Interviewer: The target is a type II toxin-antitoxin system VapC family toxin from Thermococcus.

Target sequence: MIVVDASVFVDLFFEYDESRTRLAERFFEKVNGVPIFEPELFKIELVSQLVRRMKKDEAILTAESTFKVINFVETGELFELAFLIALETGCKAADSFYIATAKVTDSILVSNDKFQVKSARDFGISAFYLLKGEKVIDDITKLLGGEGMSGMGS

Starting minibinder sequence: DEIPRKLRPLARVYNLEVGRAIALGGSPEEIEDAIRQFRKLFAVVSKNNPEITPAKFEKVLAERQAKAAQ

Folding the sequences together gives this model.
């Protein structure tokens, strides 16, 4: 399973950087059958980014379409673990919820934020910096399809 | 064959919402619900941008699906 930072969805929806959009597209194509999990905080982060770039009525409906394909973990389930992650790694508050979500769902984390990826790895999560390039997508799909043992590698 | 700048993002939302519902083994009801949700978005975008029509969108979507199959 996968946790995906909101910035990857923003790259998918907007074309101000064609290479970033193409990476996001190819990533989602390759993981199309893999369930996505997110913290509830994702909803706020996504909608705030959408209203910067489109009309509010379009932003709400784009967000709702996105939410339909996501399994949300309740904030109360994540809070104590997110606090521990922040304590252990010094990451930002938002980062701690994404990493906590990955931990409780046994998911990998995919992000366009280097420091979020580093913090996740420091906590023992298999995390990938998507903007490194298309080889990262190959590594992700190998990990998701190639694990013969229980649990995600870290 | 230039894809209109506003139509490509809509095609990506369609593929994300409807395409994933199918790929995740969604029931006929779940897939129809995804289509219905997308149509709400399309209606608002079309109202805000009269140059965006169903025919143009269907052409863009078909072209992208054909490229994905290569």

Designer: All the structures and binding outcomes here come from a model, and none has been measured.

Interviewer: What does Glu17→Leu do in the binder's first helix?

Designer: It comes out ahead in the prediction. Leucine gives up glutamate's hydrogen bond to target Ser65 but lies against both Ser65 and Lys68. The binder's Gln37 also switches its hydrogen bond from target Glu64 to Ser65. Leucine probably suits the hydrocarbon stem of the lysine, while the serine keeps a polar partner. This mutant becomes the parent sequence.

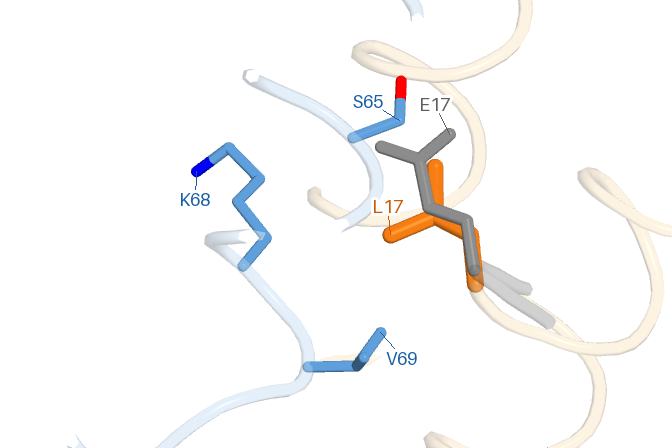
Glu17→Leu beside target Ser65, Lys68 and Val69, with the old side chain gray, the new one orange and target residues blue. Only one of the repeated predictions is pictured each time, with dashes for its possible hydrogen bonds; the text goes by what most predictions agree on, which may be fewer bonds.

Interviewer: And Leu24→Gln, further along that helix?

Designer: The prediction puts it level with the parent sequence, so Leu24 stays. Leucine covers the target loop at Gly33, Val34 and Pro35. Glutamine keeps only Gly33 but hydrogen-bonds to the backbone of Asn32, apparently an even trade.

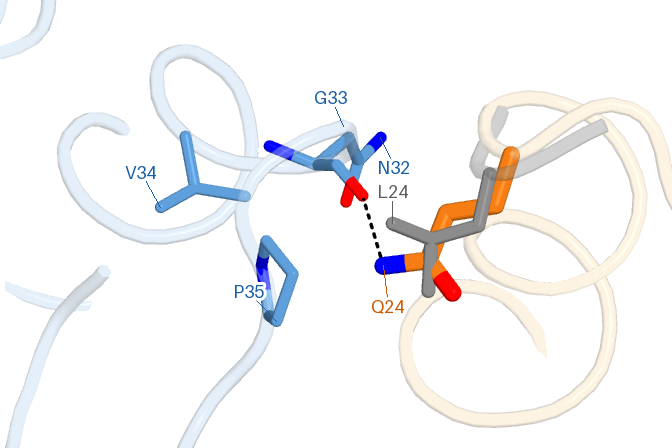
Leu24→Gln at the target loop from Asn32 to Pro35.

Interviewer: What about Leu41→Phe, in the second helix?

Designer: It ties by the score and is not kept. The ring meets the same target residues as leucine, Leu61 and Thr62. Binder Lys40 gains a salt bridge to target Glu64, while binder Lys6 loses one to Glu58.

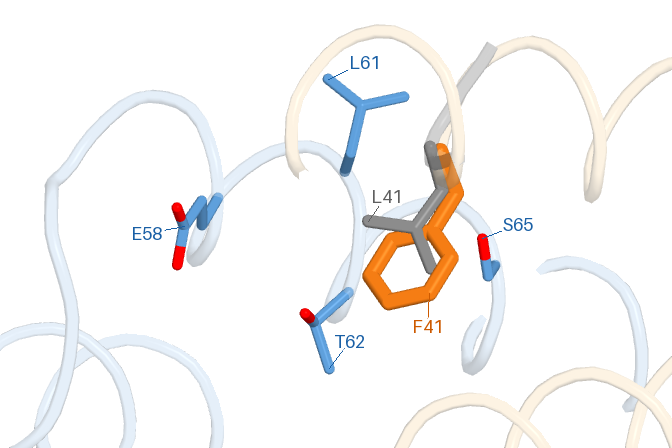
Leu41→Phe near target Leu61 and Thr62.

Interviewer: How does Pro9→Arg + Arg64→Glu fare?

Designer: This mutant is superior by the score and becomes the parent sequence. Pro9, in the first helix, only grazes target Phe13 and Glu15, whereas arginine stretches across Phe13, Phe14 and Met54. In the third helix, the binder's new Glu64 replaces a salt bridge to target Glu25 with a like charge nearby. That looks unfavorable, so I suspect position 9 supplies the gain, though the pair cannot establish it.

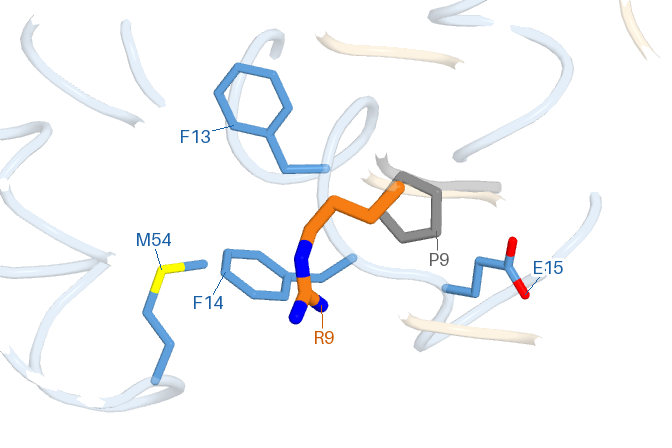
Pro9→Arg beside target Phe13, Phe14 and Met54.

Interviewer: What happens with Ala68→Tyr, near the binder's C-terminus?

Designer: It comes out even in the prediction, and alanine stays. Alanine just brushes target Glu29, while tyrosine rests on Glu25, Arg26 and Glu29 and hydrogen-bonds to Glu25. Those extra contacts bring no evident benefit, perhaps because water competes well for such a charged surface.

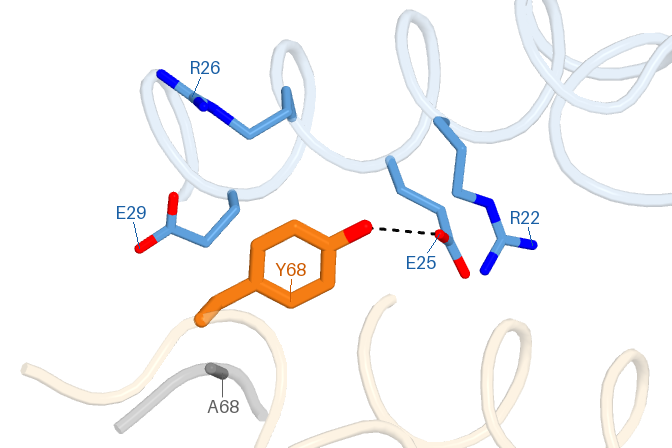
Ala68→Tyr near target Glu25, Arg26 and Glu29.

Interviewer: And Arg9→Glu + Arg12→Gln, both in the first helix?

Designer: That pair comes out behind in the prediction and is dropped. Binder Arg12 forms salt bridges with target Glu15 and Glu25 and hydrogen-bonds to the backbone of Leu12 and Phe13. Glutamine holds only the side-chain contacts with Leu12 and Glu25, without the charge. Glu9 still touches both target phenylalanines but loses Met54. Removing positive charge beside an acidic patch is a plausible cause, and either change could contribute.

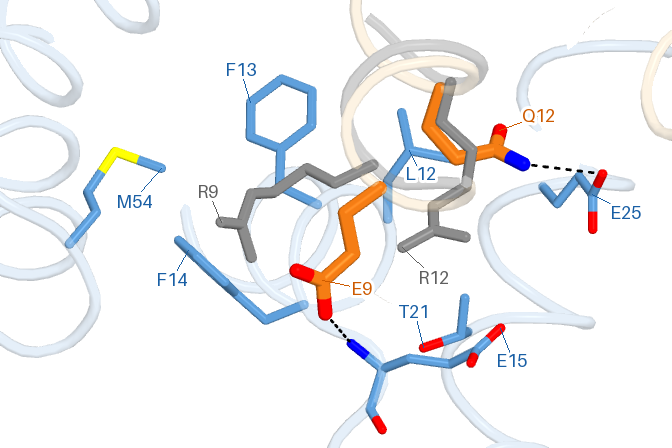
Arg9→Glu + Arg12→Gln around target Phe13, Phe14, Glu15 and Glu25.

Interviewer: What does the second helix make of Val45→Phe?

Designer: The score cannot separate it from the parent sequence, which stands. Both side chains lean on target Glu58, so the larger ring finds no new partner.

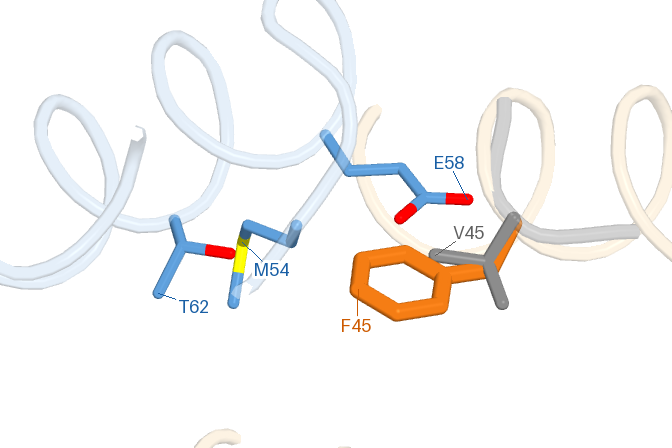
Val45→Phe near target Met54, Glu58 and Thr62.

Interviewer: How about Val13→Met, in the first helix?

Designer: A draw in the prediction, so valine remains. Methionine keeps valine's contact with target Phe13 and extends to Thr62 and Ser65. However, binder Leu41 loses Thr62 and binder Leu17 loses Lys68, so the packing seems merely redistributed.

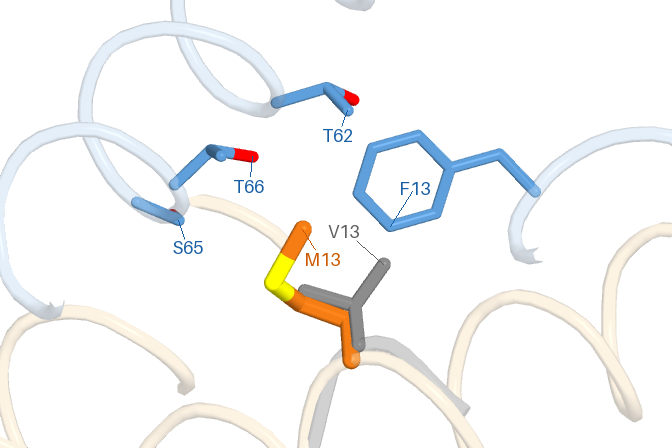
Val13→Met among target Phe13, Thr62 and Ser65.

Interviewer: What comes of Arg9→Pro + Leu17→Glu?

Designer: It is far inferior by the score and is discarded. Both positions return to their starting residues. Proline touches only target Phe13, abandoning Phe14 and Met54, and glutamate regains its hydrogen bond to Ser65 but loses Lys68. The binder's Glu64 is now the only difference from the start, so it is unlikely to account for the earlier gains alone.

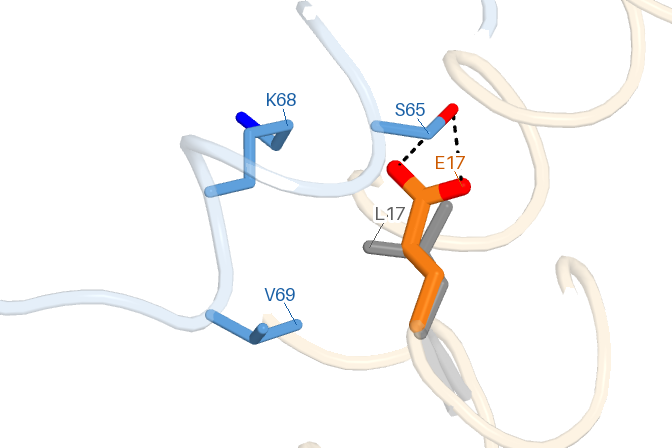
Leu17→Glu beside target Ser65, Lys68 and Val69.

Interviewer: And Arg9→Leu on its own?

Designer: It runs level with the parent sequence in the prediction, and Arg9 is retained. Leucine covers the same target Phe13, Phe14 and Met54. I infer that covering this hydrophobic patch matters more than positive charge. Arginine's long stem can do that, whereas proline and glutamate both miss Met54.

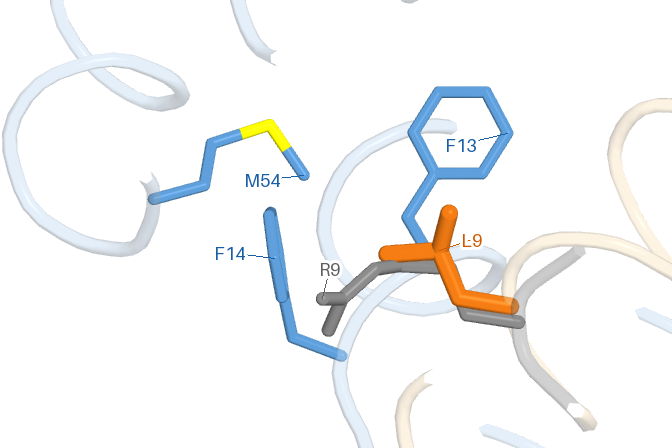
Arg9→Leu against target Phe13, Phe14 and Met54.

Interviewer: What about Arg5→His + Gly19→Leu, in the first helix?

Designer: By the score it is neither superior nor inferior, and neither change is kept. Histidine settles against target Glu15, which arginine only skims. Leucine, like glycine, hardly reaches target Asn32. Both positions appear peripheral.

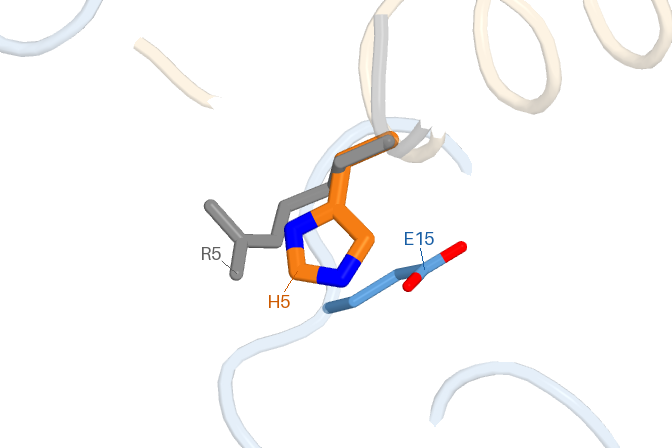
Arg5→His beside target Glu15.

Interviewer: How do Leu24→Gln + Val45→Phe behave together?

Designer: They come out even in the prediction, as each does alone, and the parent sequence is unchanged. Gln24 exchanges some of leucine's packing for hydrogen bonds to the backbone of target Asn32 and Val34, and Phe45 now reaches Met54 as well as Glu58. Binder Arg12 loses its salt bridge to Glu25, which may offset any benefit.

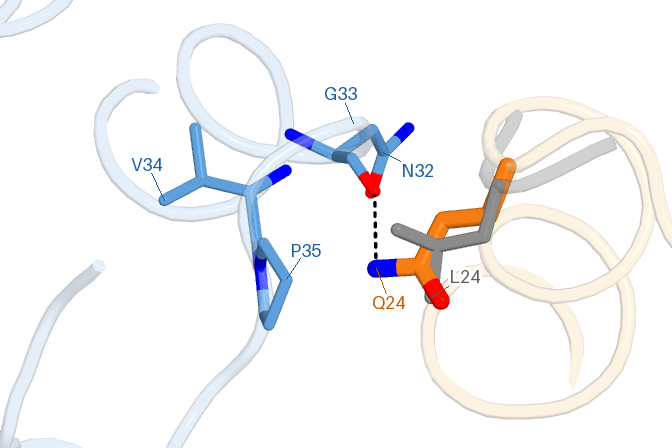
Leu24→Gln alongside target Asn32, Gly33, Val34 and Pro35.

Interviewer: What is the outcome of Arg8→Leu + Arg12→Glu?

Designer: The mutant is inferior by the score, so both first-helix arginines stay. Leu8 has no lasting contact where arginine paired with target Glu15. Glu12 still touches target Leu12 and Glu25, but loses the salt bridges and backbone hydrogen bonds and puts a negative charge beside Glu25. Lost charge pairing is the likely reason, though I cannot divide it between the changes.

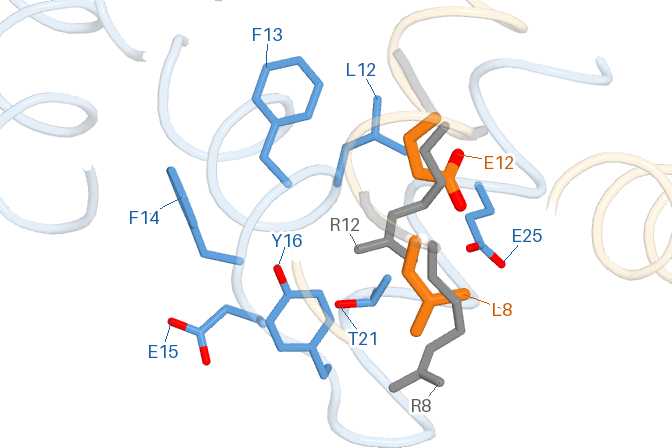
Arg8→Leu + Arg12→Glu near target Leu12, Glu15 and Glu25.

Interviewer: And Arg8→Pro + Leu24→Tyr?

Designer: The prediction places it behind the parent sequence, and it is set aside. Pro8 loses the salt bridge to target Glu15 and, lacking a backbone NH, may disturb the helix. Tyr24 keeps target Gly33 and Pro35 but misses Val34. Binder Arg12 also loses its salt bridge to Glu25, and binder Arg20 its hydrogen bond to Asn32. Either change might be responsible.

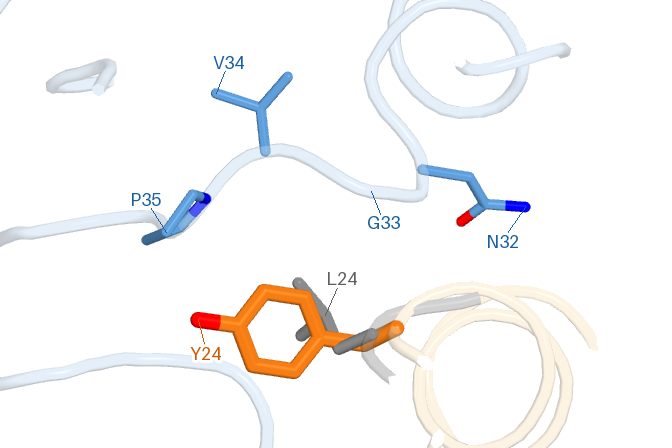
Leu24→Tyr at the target loop from Asn32 to Pro35.

Interviewer: What about Arg5→Met + Ala68→Pro, at opposite ends of the binder?

Designer: The score is essentially unmoved, and the parent sequence stands. Old and new residues alike make only glancing contact, position 5 with target Glu15 and position 68 with target Glu29, so there is probably little to lose.

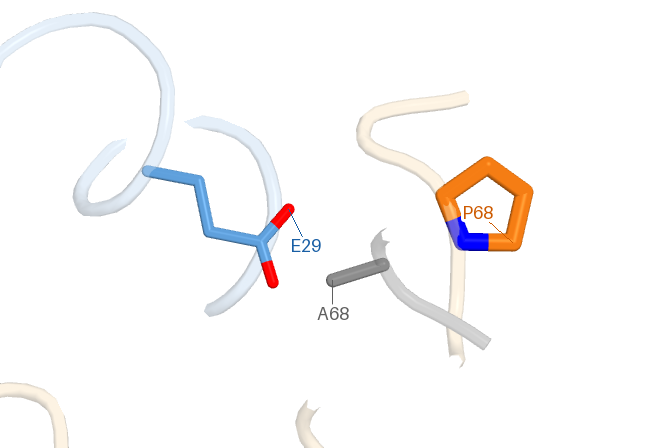
Ala68→Pro near target Glu29.

Interviewer: How does Leu41→Val + Glu64→His turn out?

Designer: It ties in the prediction and is not carried forward. The shorter valine keeps target Leu61 but loses Thr62. Histidine removes the like charge beside target Glu25, yet scarcely touches it or Glu29. A small loss and a small relief may cancel, or neither may matter much.

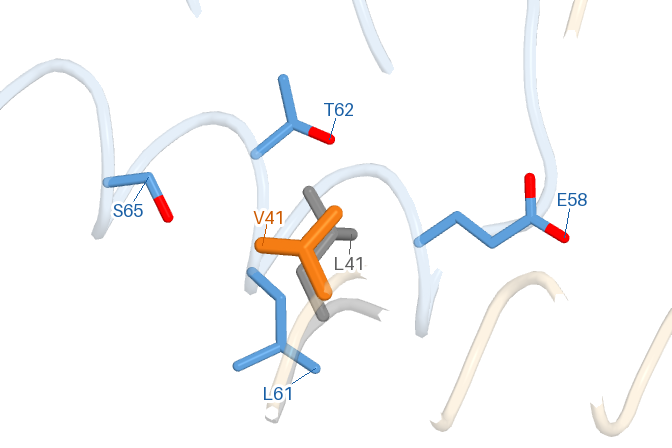
Leu41→Val near target Leu61 and Thr62.

Interviewer: What does Arg8→Lys + Arg20→Val do in the first helix?

Designer: It comes out behind in the prediction, and both arginines are retained. Lysine keeps the charge but only brushes target Glu15. Arg20 hydrogen-bonds to the backbone of target Val31, Asn32 and Val34 and lies against Ile36 and Val69. Valine, short and nonpolar, holds only Val69, and binder Leu16 also loses target Leu12 and Phe28. More contacts vanish around position 20, but that does not prove it causes the drop.

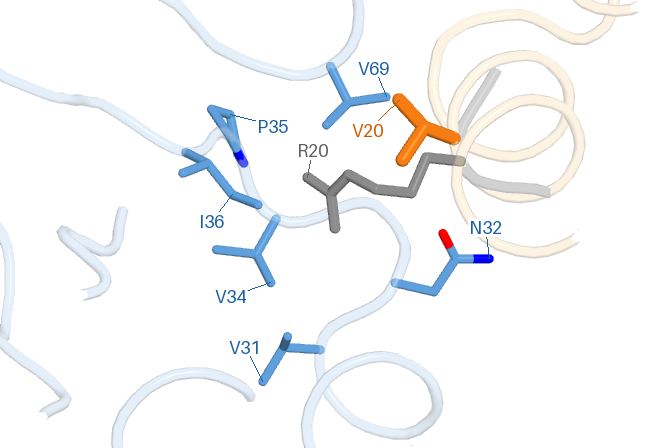
Arg20→Val near target Val31, Asn32, Val34, Ile36 and Val69.

Interviewer: And Val44→Ile, in the second helix?

Designer: It is on a par with the parent sequence by the score, so valine stays. Isoleucine keeps target Asp57 and Glu58 but loses Leu61, and its extra carbon finds nothing new.

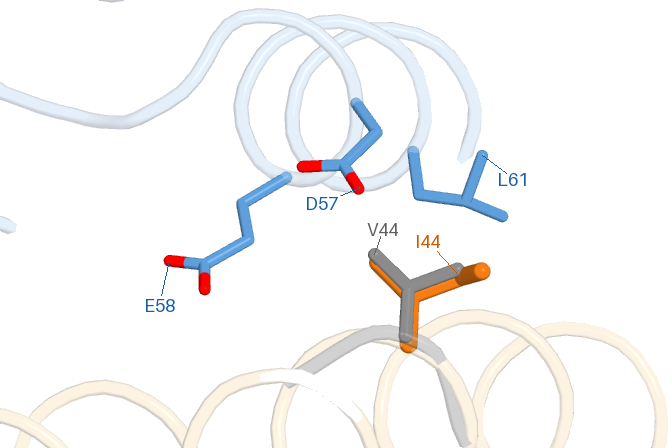
Val44→Ile beside target Asp57, Glu58 and Leu61.

Interviewer: Which design is best overall?

Designer: The one carrying Pro9→Arg + Glu17→Leu + Arg64→Glu. It comes out far ahead of the start in the prediction, and its modelled interface is confident.

Final sequence: DEIPRKLRRLARVYNLLVGRAIALGGSPEEIEDAIRQFRKLFAVVSKNNPEITPAKFEKVLAEEQAKAAQ

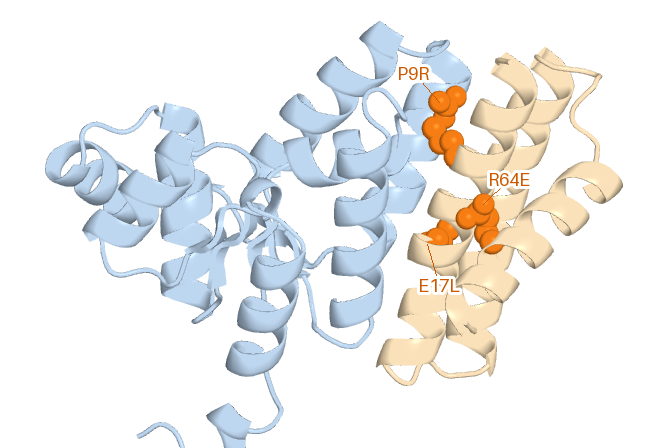
The whole final complex, with the target pale blue, the binder pale orange and side chains that differ from the start as orange spheres.

Interviewer: So what does this target want from a binder?

Designer: The predictions favor a first helix that combines hydrophobic cover with well-placed arginines. Binder position 9 suits arginine or leucine over target Phe13, Phe14 and Met54, and position 17 suits leucine against Ser65 and Lys68. Between them, binder Leu16, which is never varied, sits among target Phe9, Leu12, Phe13, Phe28 and Val69.

They also favor keeping binder Arg8 and Arg12 opposite target Glu15 and Glu25, and Arg20 against the backbone from Val31 to Val34. Every mutant replacing one of these falls behind, although always with a second change present. The second helix accepts several hydrophobic side chains at positions 41, 44 and 45, with polar support from Asp33, Gln37 and Asn48.

The modelled results argue against proline at position 8 or 9, glutamate at 17, and losing the positive charge at 12. Extra bulk on the second helix or at the binder's C-terminus brings no predicted gain.